The target is the flagellar assembly factor FliW: MELQTSRFGTITVEEDMIYSFSNGIPGFEGENSFILISPEEDKPLSYLQSVNNGDLAFIITDPFVFYPEYDFELPESAIADLEIESVDQVIIQSIISINGDMEAATMNLIAPIVINTNNRVGKQVVLGNVSYTTKHPLFALADK

The starting nanobody, numbered sequentially along its chain: EVKLVESGGGLVQPGGSLRLSCAASGGSSSAISEGWYRQTPGKQRDLVADIYPRGYTKYGDSVKGRFTISRDNTKNTVYLQMNSLKPEDTAVYYCARHDLVDDDGEYEVEDYWGQGTQVTVSS

The two are predicted to dock like this:
Amino acid sequence: MELQTSRFGTITVEEDMIYSFSNGIPGFEGENSFILISPEEDKPLSYLQSVNNGDLAFIITDPFVFYPEYDFELPESAIADLEIESVDQVIIQSIISINGDMEAATMNLIAPIVINTNNRVGKQVVLGNVSYTTKHPLFALADK
Amino acid sequence: EVKLVESGGGLVQPGGSLRLSCAASGGSSSAISEGWYRQTPGKQRDLVADIYPRGYTKYGDSVKGRFTISRDNTKNTVYLQMNSLKPEDTAVYYCARHDLVDDDGEYEVEDYWGQGTQVTVSS
């Protein structure tokens, strides 16, 4: 099918590209189908583009390249919901937030996007029993 | 507007070493990655090395263990130390910087590329 997007123009979407988010994403519970767009190879950011709303895309990134010690255990409910059988099935991404100041951009480490690539199911998972927040800086500030 | 200037390329014998430099001028602290790519005629650019704002580094498989990327924030310069060079390393080397920018309320990644520096490994 063809998808009209505000960010990428018209893109061709095959059924095997679609990831199912049965509960949507918090604040966007009606958006249940997404594709992962990496505009070019080896780009540091990717996009989680809604299939049903061409104006909606989340900016996402690999949190481990910014915070190498990022570590957590998935709740049992998330493992069950995503039907995860091994770590090889799992992609972890963090949503990036910007409030008009690019140098103060943050990433959400307490609620990662978790995707099982084997069955193409995804969920934004709120982590318990961790000290992470929704606003971890992307950039190192050296104000000293 | 970010401007990137590469230096340090040249002709070297197999087994030799080169150090590439990429000096950046302009722009802000919003670079989400900086790195080196290389290209031979008729092929796509390949990742050689990336460095991220908090020091994480990535390398292409063919250069891992031989090349080292580093950054001097006081000089706004990225370096690529290339050791144990092989004829297959012959290419034009480009530095690249990927900045987070605001395009009329749409946040996106802007790519900046240098003009390229030739590295030739030959006896």

All structures and effects on binding are a prediction model's informed guesses, and none was measured.

## Trial 1: E108K

The CDR3 replacement E108K was predicted to be harmless, but brought no gain and was not kept. Glutamate and lysine both only grazed target R7 and Y47, which probably explains why reversing the charge mattered so little.

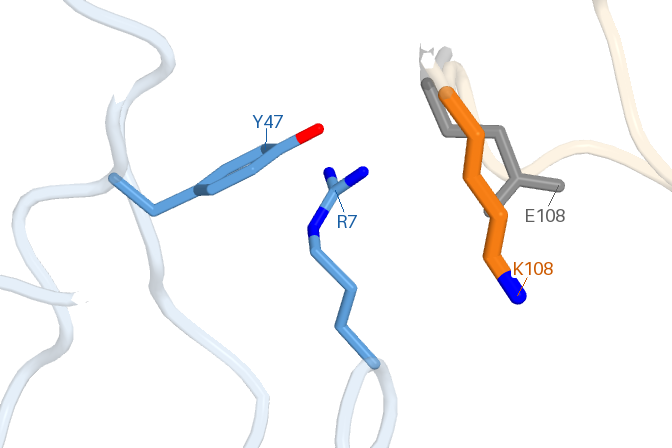
E108K near target R7 and Y47, with the old side chain gray, the new one orange and target residues blue. These views use one predicted model apiece and draw its polar contacts as dashes; a bond that most other predictions lack is treated as absent in the text.

## Trial 2: V109D

Predicted affinity increased with V109D, which entered the parent sequence. Valine had rested against target L45, whereas aspartate also reached K43 and P44. A negative charge plausibly suits the neighborhood of that lysine, although no salt bridge appeared. Elsewhere, binder I32 gained contact with target F66.

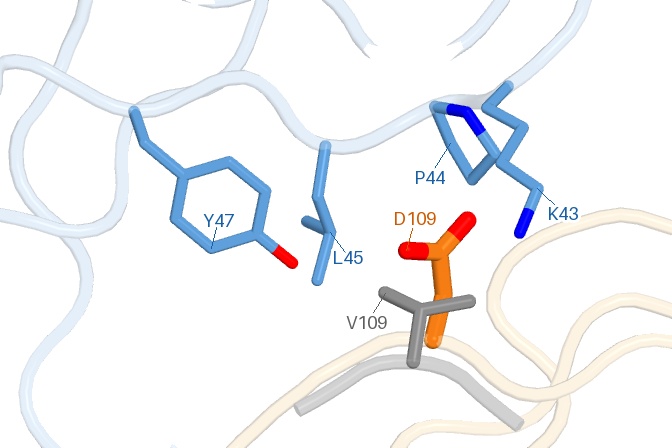
V109D beside target K43, P44, L45 and Y47.

## Trial 3: Y52I + R54I + Y107L

The calculation strongly disfavored Y52I + R54I + Y107L. In the parent sequence, binder Y52 lay against target V65 and F66, binder R54 hydrogen-bonded to target Y67, P137 and F139, and binder Y107 covered target I98 and M102. The variant could not be placed reliably, so no particular lost contact can be blamed.

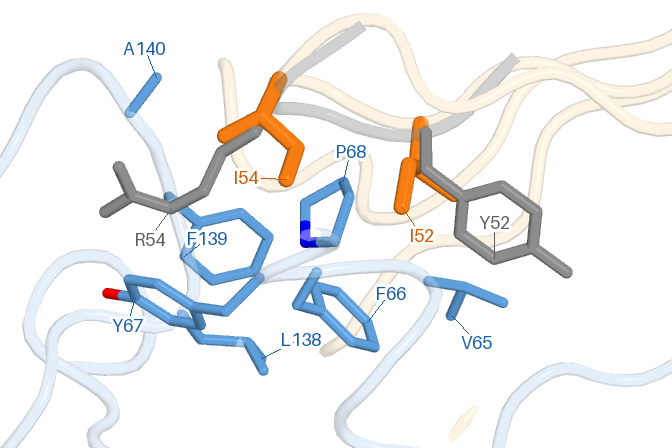
Y52I and R54I laid onto the parent's pose, near target V65, F66, Y67 and F139.

## Trial 4: S29W + L100Y + Y107W

S29W + L100Y + Y107W left predicted affinity about level, and the parent sequence stayed. Binder W29 reached target F139 and L141, binder Y100 hydrogen-bonded to target Y47, and binder W107 still covered target I98 and M102. Losses elsewhere, including the contact of binder I32 with target F66, may have offset the gains.

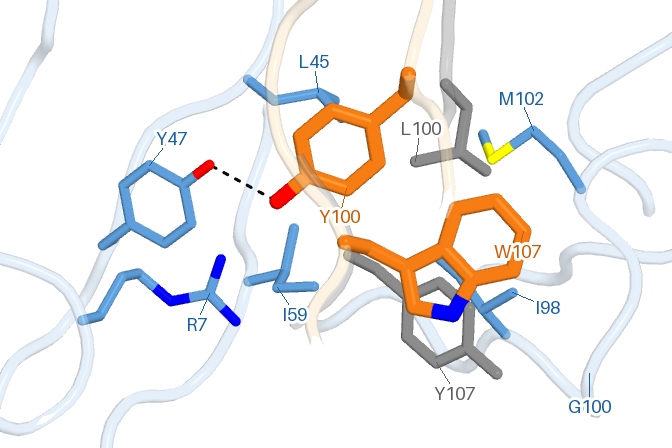
L100Y and Y107W among target R7, Y47, I59, I98 and M102.

## Trial 5: H98V

The predicted effect of H98V was positive, and it was carried forward. Both side chains at this CDR3 position touched target P44, so the contacts do not readily explain the gain. A compact, nonpolar valine may simply suit the proline ring better.

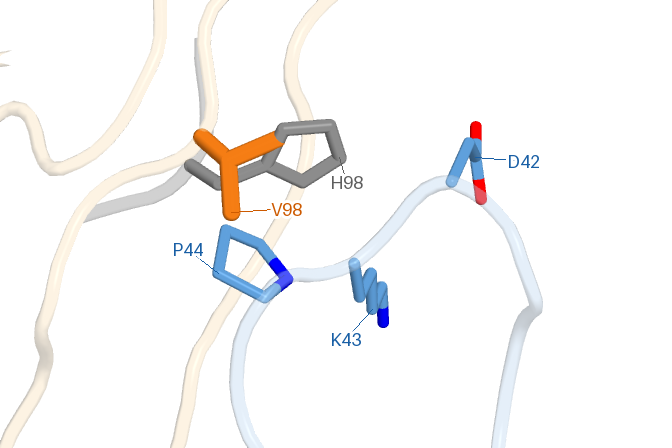
H98V next to target D42, K43 and P44.

## Trial 6: Y107R

Y107R was expected to hurt badly. Tyrosine had lain against target I98 and M102 while its backbone hydrogen-bonded to target R7. Arginine kept none of this and merely brushed target Y47, while neighboring CDR3 contacts rearranged. Its charge is probably ill suited to that hydrophobic patch.

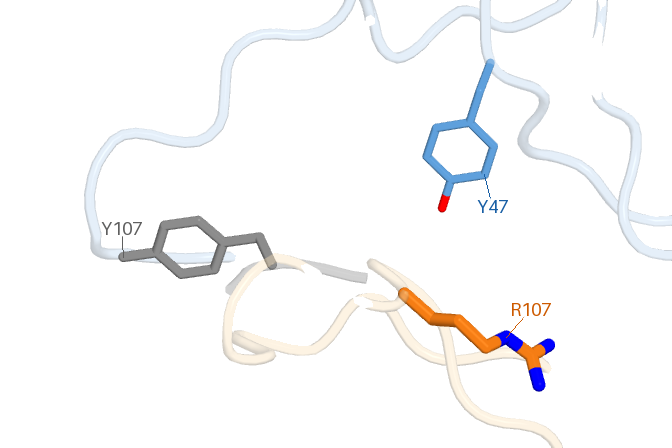
Y107R near target Y47, with the old binder laid onto the new pose.

## Trial 7: I32Y + E108Q + D109Y

With I32Y + E108Q + D109Y, predicted affinity decreased sharply. In CDR1, Y32 lost isoleucine's contacts with target L45 and F139. Binder Q108 made no lasting contact, and binder Y109 kept a hydrogen bond to the target L45 backbone but removed the charge beside target K43. The two rings may be too bulky, though neither was tested alone.

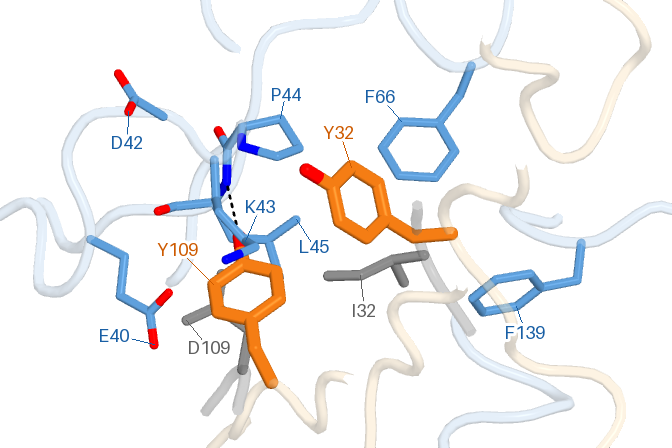
I32Y and D109Y around target E40, K43, P44, L45 and F139.

## Trial 8: D102E

The calculation was indifferent to D102E, which was not retained. Aspartate had leaned on target M102, and the longer glutamate scarcely reached it, suggesting that this CDR3 contact contributes little.

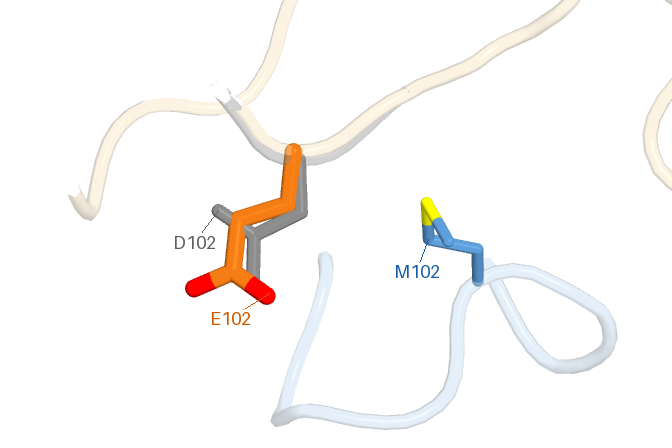
D102E beside target M102.

## Trial 9: A31V + I32L + E106Y

A31V + I32L + E106Y was predicted to be helpful, and all three joined the parent sequence. Binder V31 remained peripheral, while L32 kept target P44, L45 and F139 and added F66 and L138. Binder Y106 traded a salt bridge with target R7 for packing against S6 and R7 and a hydrogen bond to the S6 backbone. Broader packing is a plausible cause, but the credit cannot be divided.

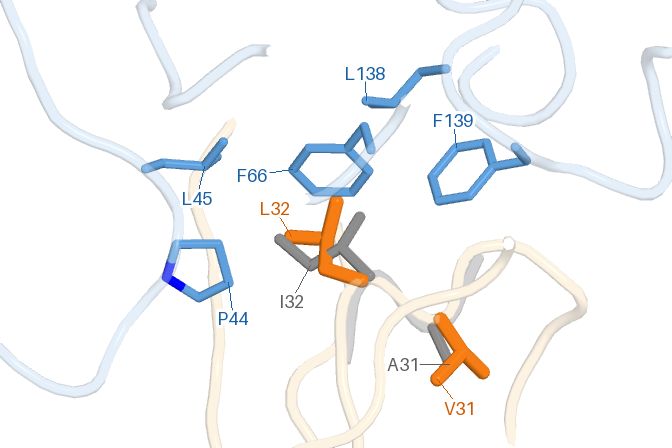
A31V and I32L with target P44, L45, F66, L138 and F139.

## Trial 10: R54V + Y106H + Y107H

The predicted effect of R54V + Y106H + Y107H was strongly negative, and no dependable binding pose emerged. Binder R54 had hydrogen-bonded to the target backbone at F66 and P137 through F139, and formed a salt bridge with target D143. Valine's side chain can do neither, although the histidines may also have disturbed CDR3 packing.

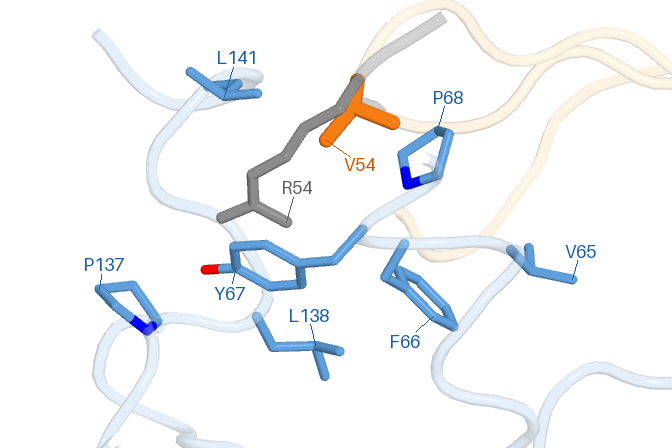
R54V near target F66, Y67, P137 and L138.

## Trial 11: L32M + S33F + D109T

L32M + S33F + D109T was disfavored by the calculation. Of leucine's hydrophobic partners, binder M32 retained only target F66. Binder F33 settled against target K43 and P44, while binder T109 left target K43 and L45 for a hydrogen bond to E40. The new contacts apparently did not repay the losses.

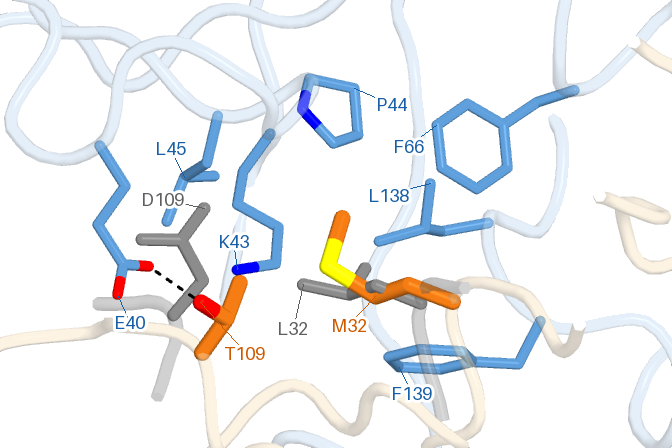
L32M and D109T among target E40, K43, L45, F66 and F139.

## Trial 12: Y107P

Y107P was predicted to be harmless, though it was not adopted. Proline preserved the backbone hydrogen bond to target R7 and the packing against I98 and M102, and also touched I59. This position therefore seems to need nonpolar surface and a well-placed backbone more than an aromatic ring.

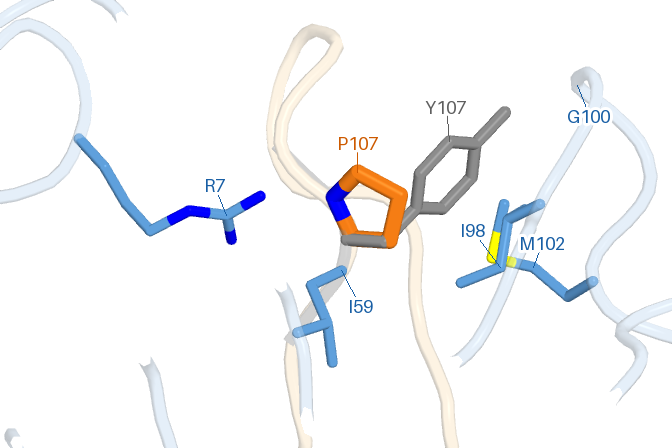
Y107P with target R7, I59, I98 and M102.

## Trial 13: R54I + Y106E + Y107Q

Predicted affinity decreased greatly with R54I + Y106E + Y107Q. The variant had no trustworthy pose from which to read contacts. Chemically, it removed arginine's hydrogen-bond donors, took away the ring beside target S6 and R7, and offered a polar amide to target I98 and M102. Any of these could have contributed.

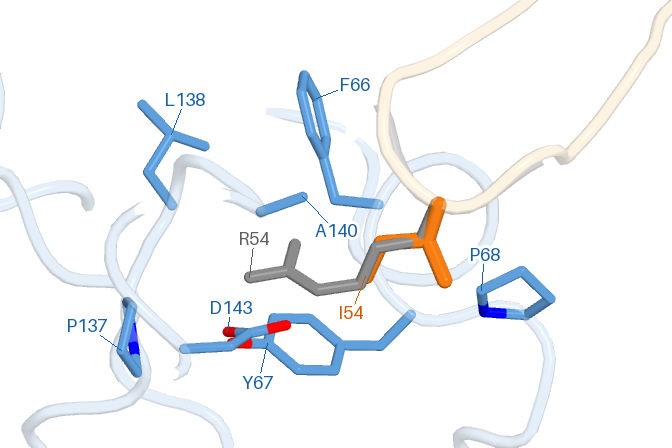
R54I laid onto the parent's pose, near target Y67, P137, L138 and D143.

## Trial 14: Y52M

The CDR2 replacement Y52M was predicted to be very harmful. Tyrosine had spanned target P44, V65 and F66, but methionine only skimmed V65. Nearby binder R54 also lost hydrogen bonds to the target backbone at F66 and L138, suggesting that the ring helps position its loop.

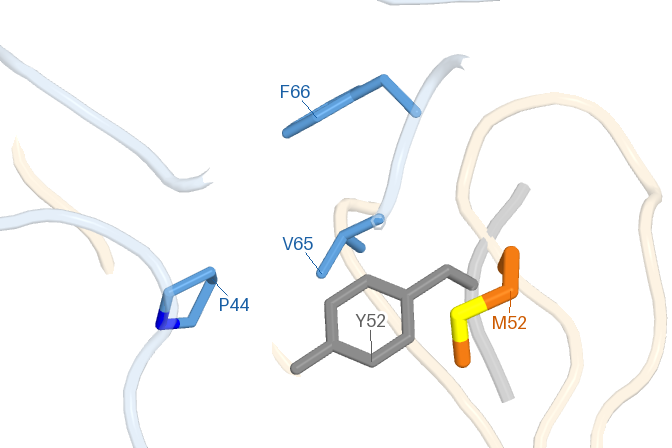
Y52M facing target P44, V65 and F66.

## Trial 15: Y52R + Y107F + D109R

Y52R + Y107F + D109R was expected to hurt severely, and the complex could not be modelled with confidence. Phenylalanine is a conservative replacement, so the arginines are likelier suspects. In the parent's pose, one would face hydrophobic target V65 and F66, and the other would bring a like charge toward target K43.

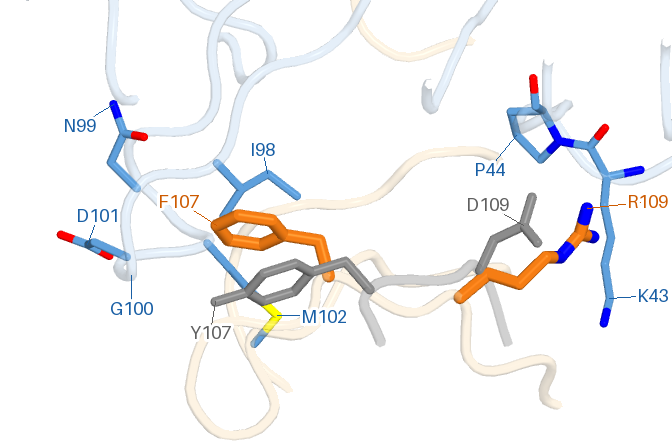
Y107F and D109R laid onto the parent's pose, near target K43, P44, I98 and M102.

## Trial 16: Y52I

For Y52I, the predicted effect was large and negative. Isoleucine still touched target V65 and F66 but missed P44, and binder R54 lost its hydrogen bonds to the target backbone from P137 to F139. As with methionine, hydrophobicity alone seemed unable to stand in for tyrosine's broad ring.

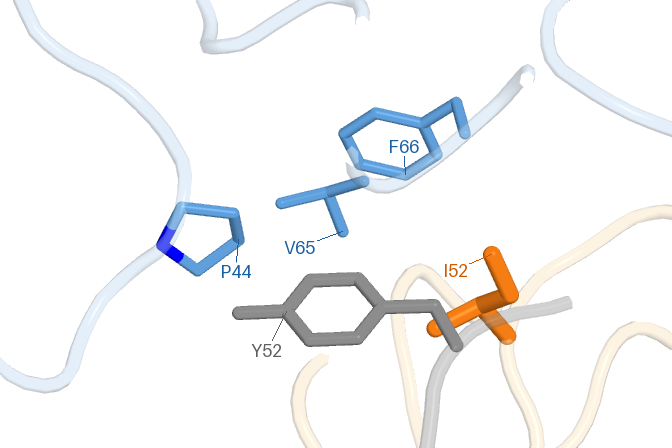
Y52I beside target P44, V65 and F66.

## What the predictions favor

The best design carried A31V + I32L + H98V + E106Y + V109D, and the calculation favored it far above the starting nanobody.

Its sequence: EVKLVESGGGLVQPGGSLRLSCAASGGSSSVLSEGWYRQTPGKQRDLVADIYPRGYTKYGDSVKGRFTISRDNTKNTVYLQMNSLKPEDTAVYYCARVDLVDDDGYYEDEDYWGQGTQVTVSS

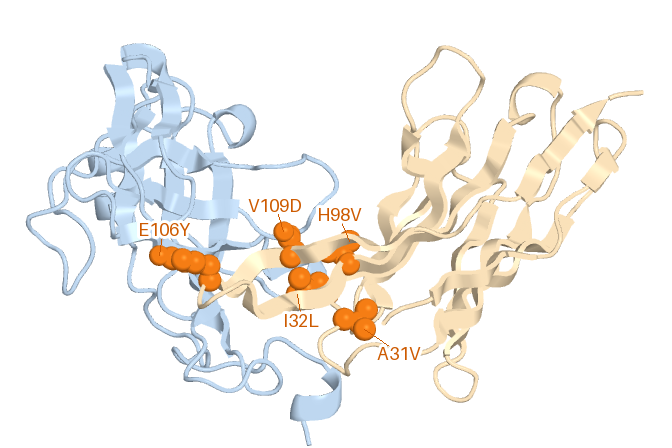
The final complex, with FliW pale blue, the nanobody pale orange and side chains that differ from the start as orange spheres.

In CDR2, the predictions favor tyrosine at 52 against target P44, V65 and F66. They also appear to favor arginine at 54, bonding to the target backbone around P137 to F139 and pairing with D143, although it was never replaced alone. In CDR1, leucine at 32 fits the hydrophobic surface around target L45, F66, L138 and F139, again on evidence from combined replacements.

In CDR3, they favor a small nonpolar valine at 98 against target P44, and aspartate at 109 beside target K43 and L45. Binder position 107 calls for nonpolar surface over target I98 and M102, which tyrosine or proline can supply, with its backbone bonded to target R7. Tyrosine at 106 may add useful packing, whereas binder positions 102 and 108 showed little sensitivity.

The predictions argue against arginine at 107, methionine or isoleucine at 52, and combinations that remove binder R54 or D109. They also gave no net reward for enlarging several side chains at once, even when those reached more of the target.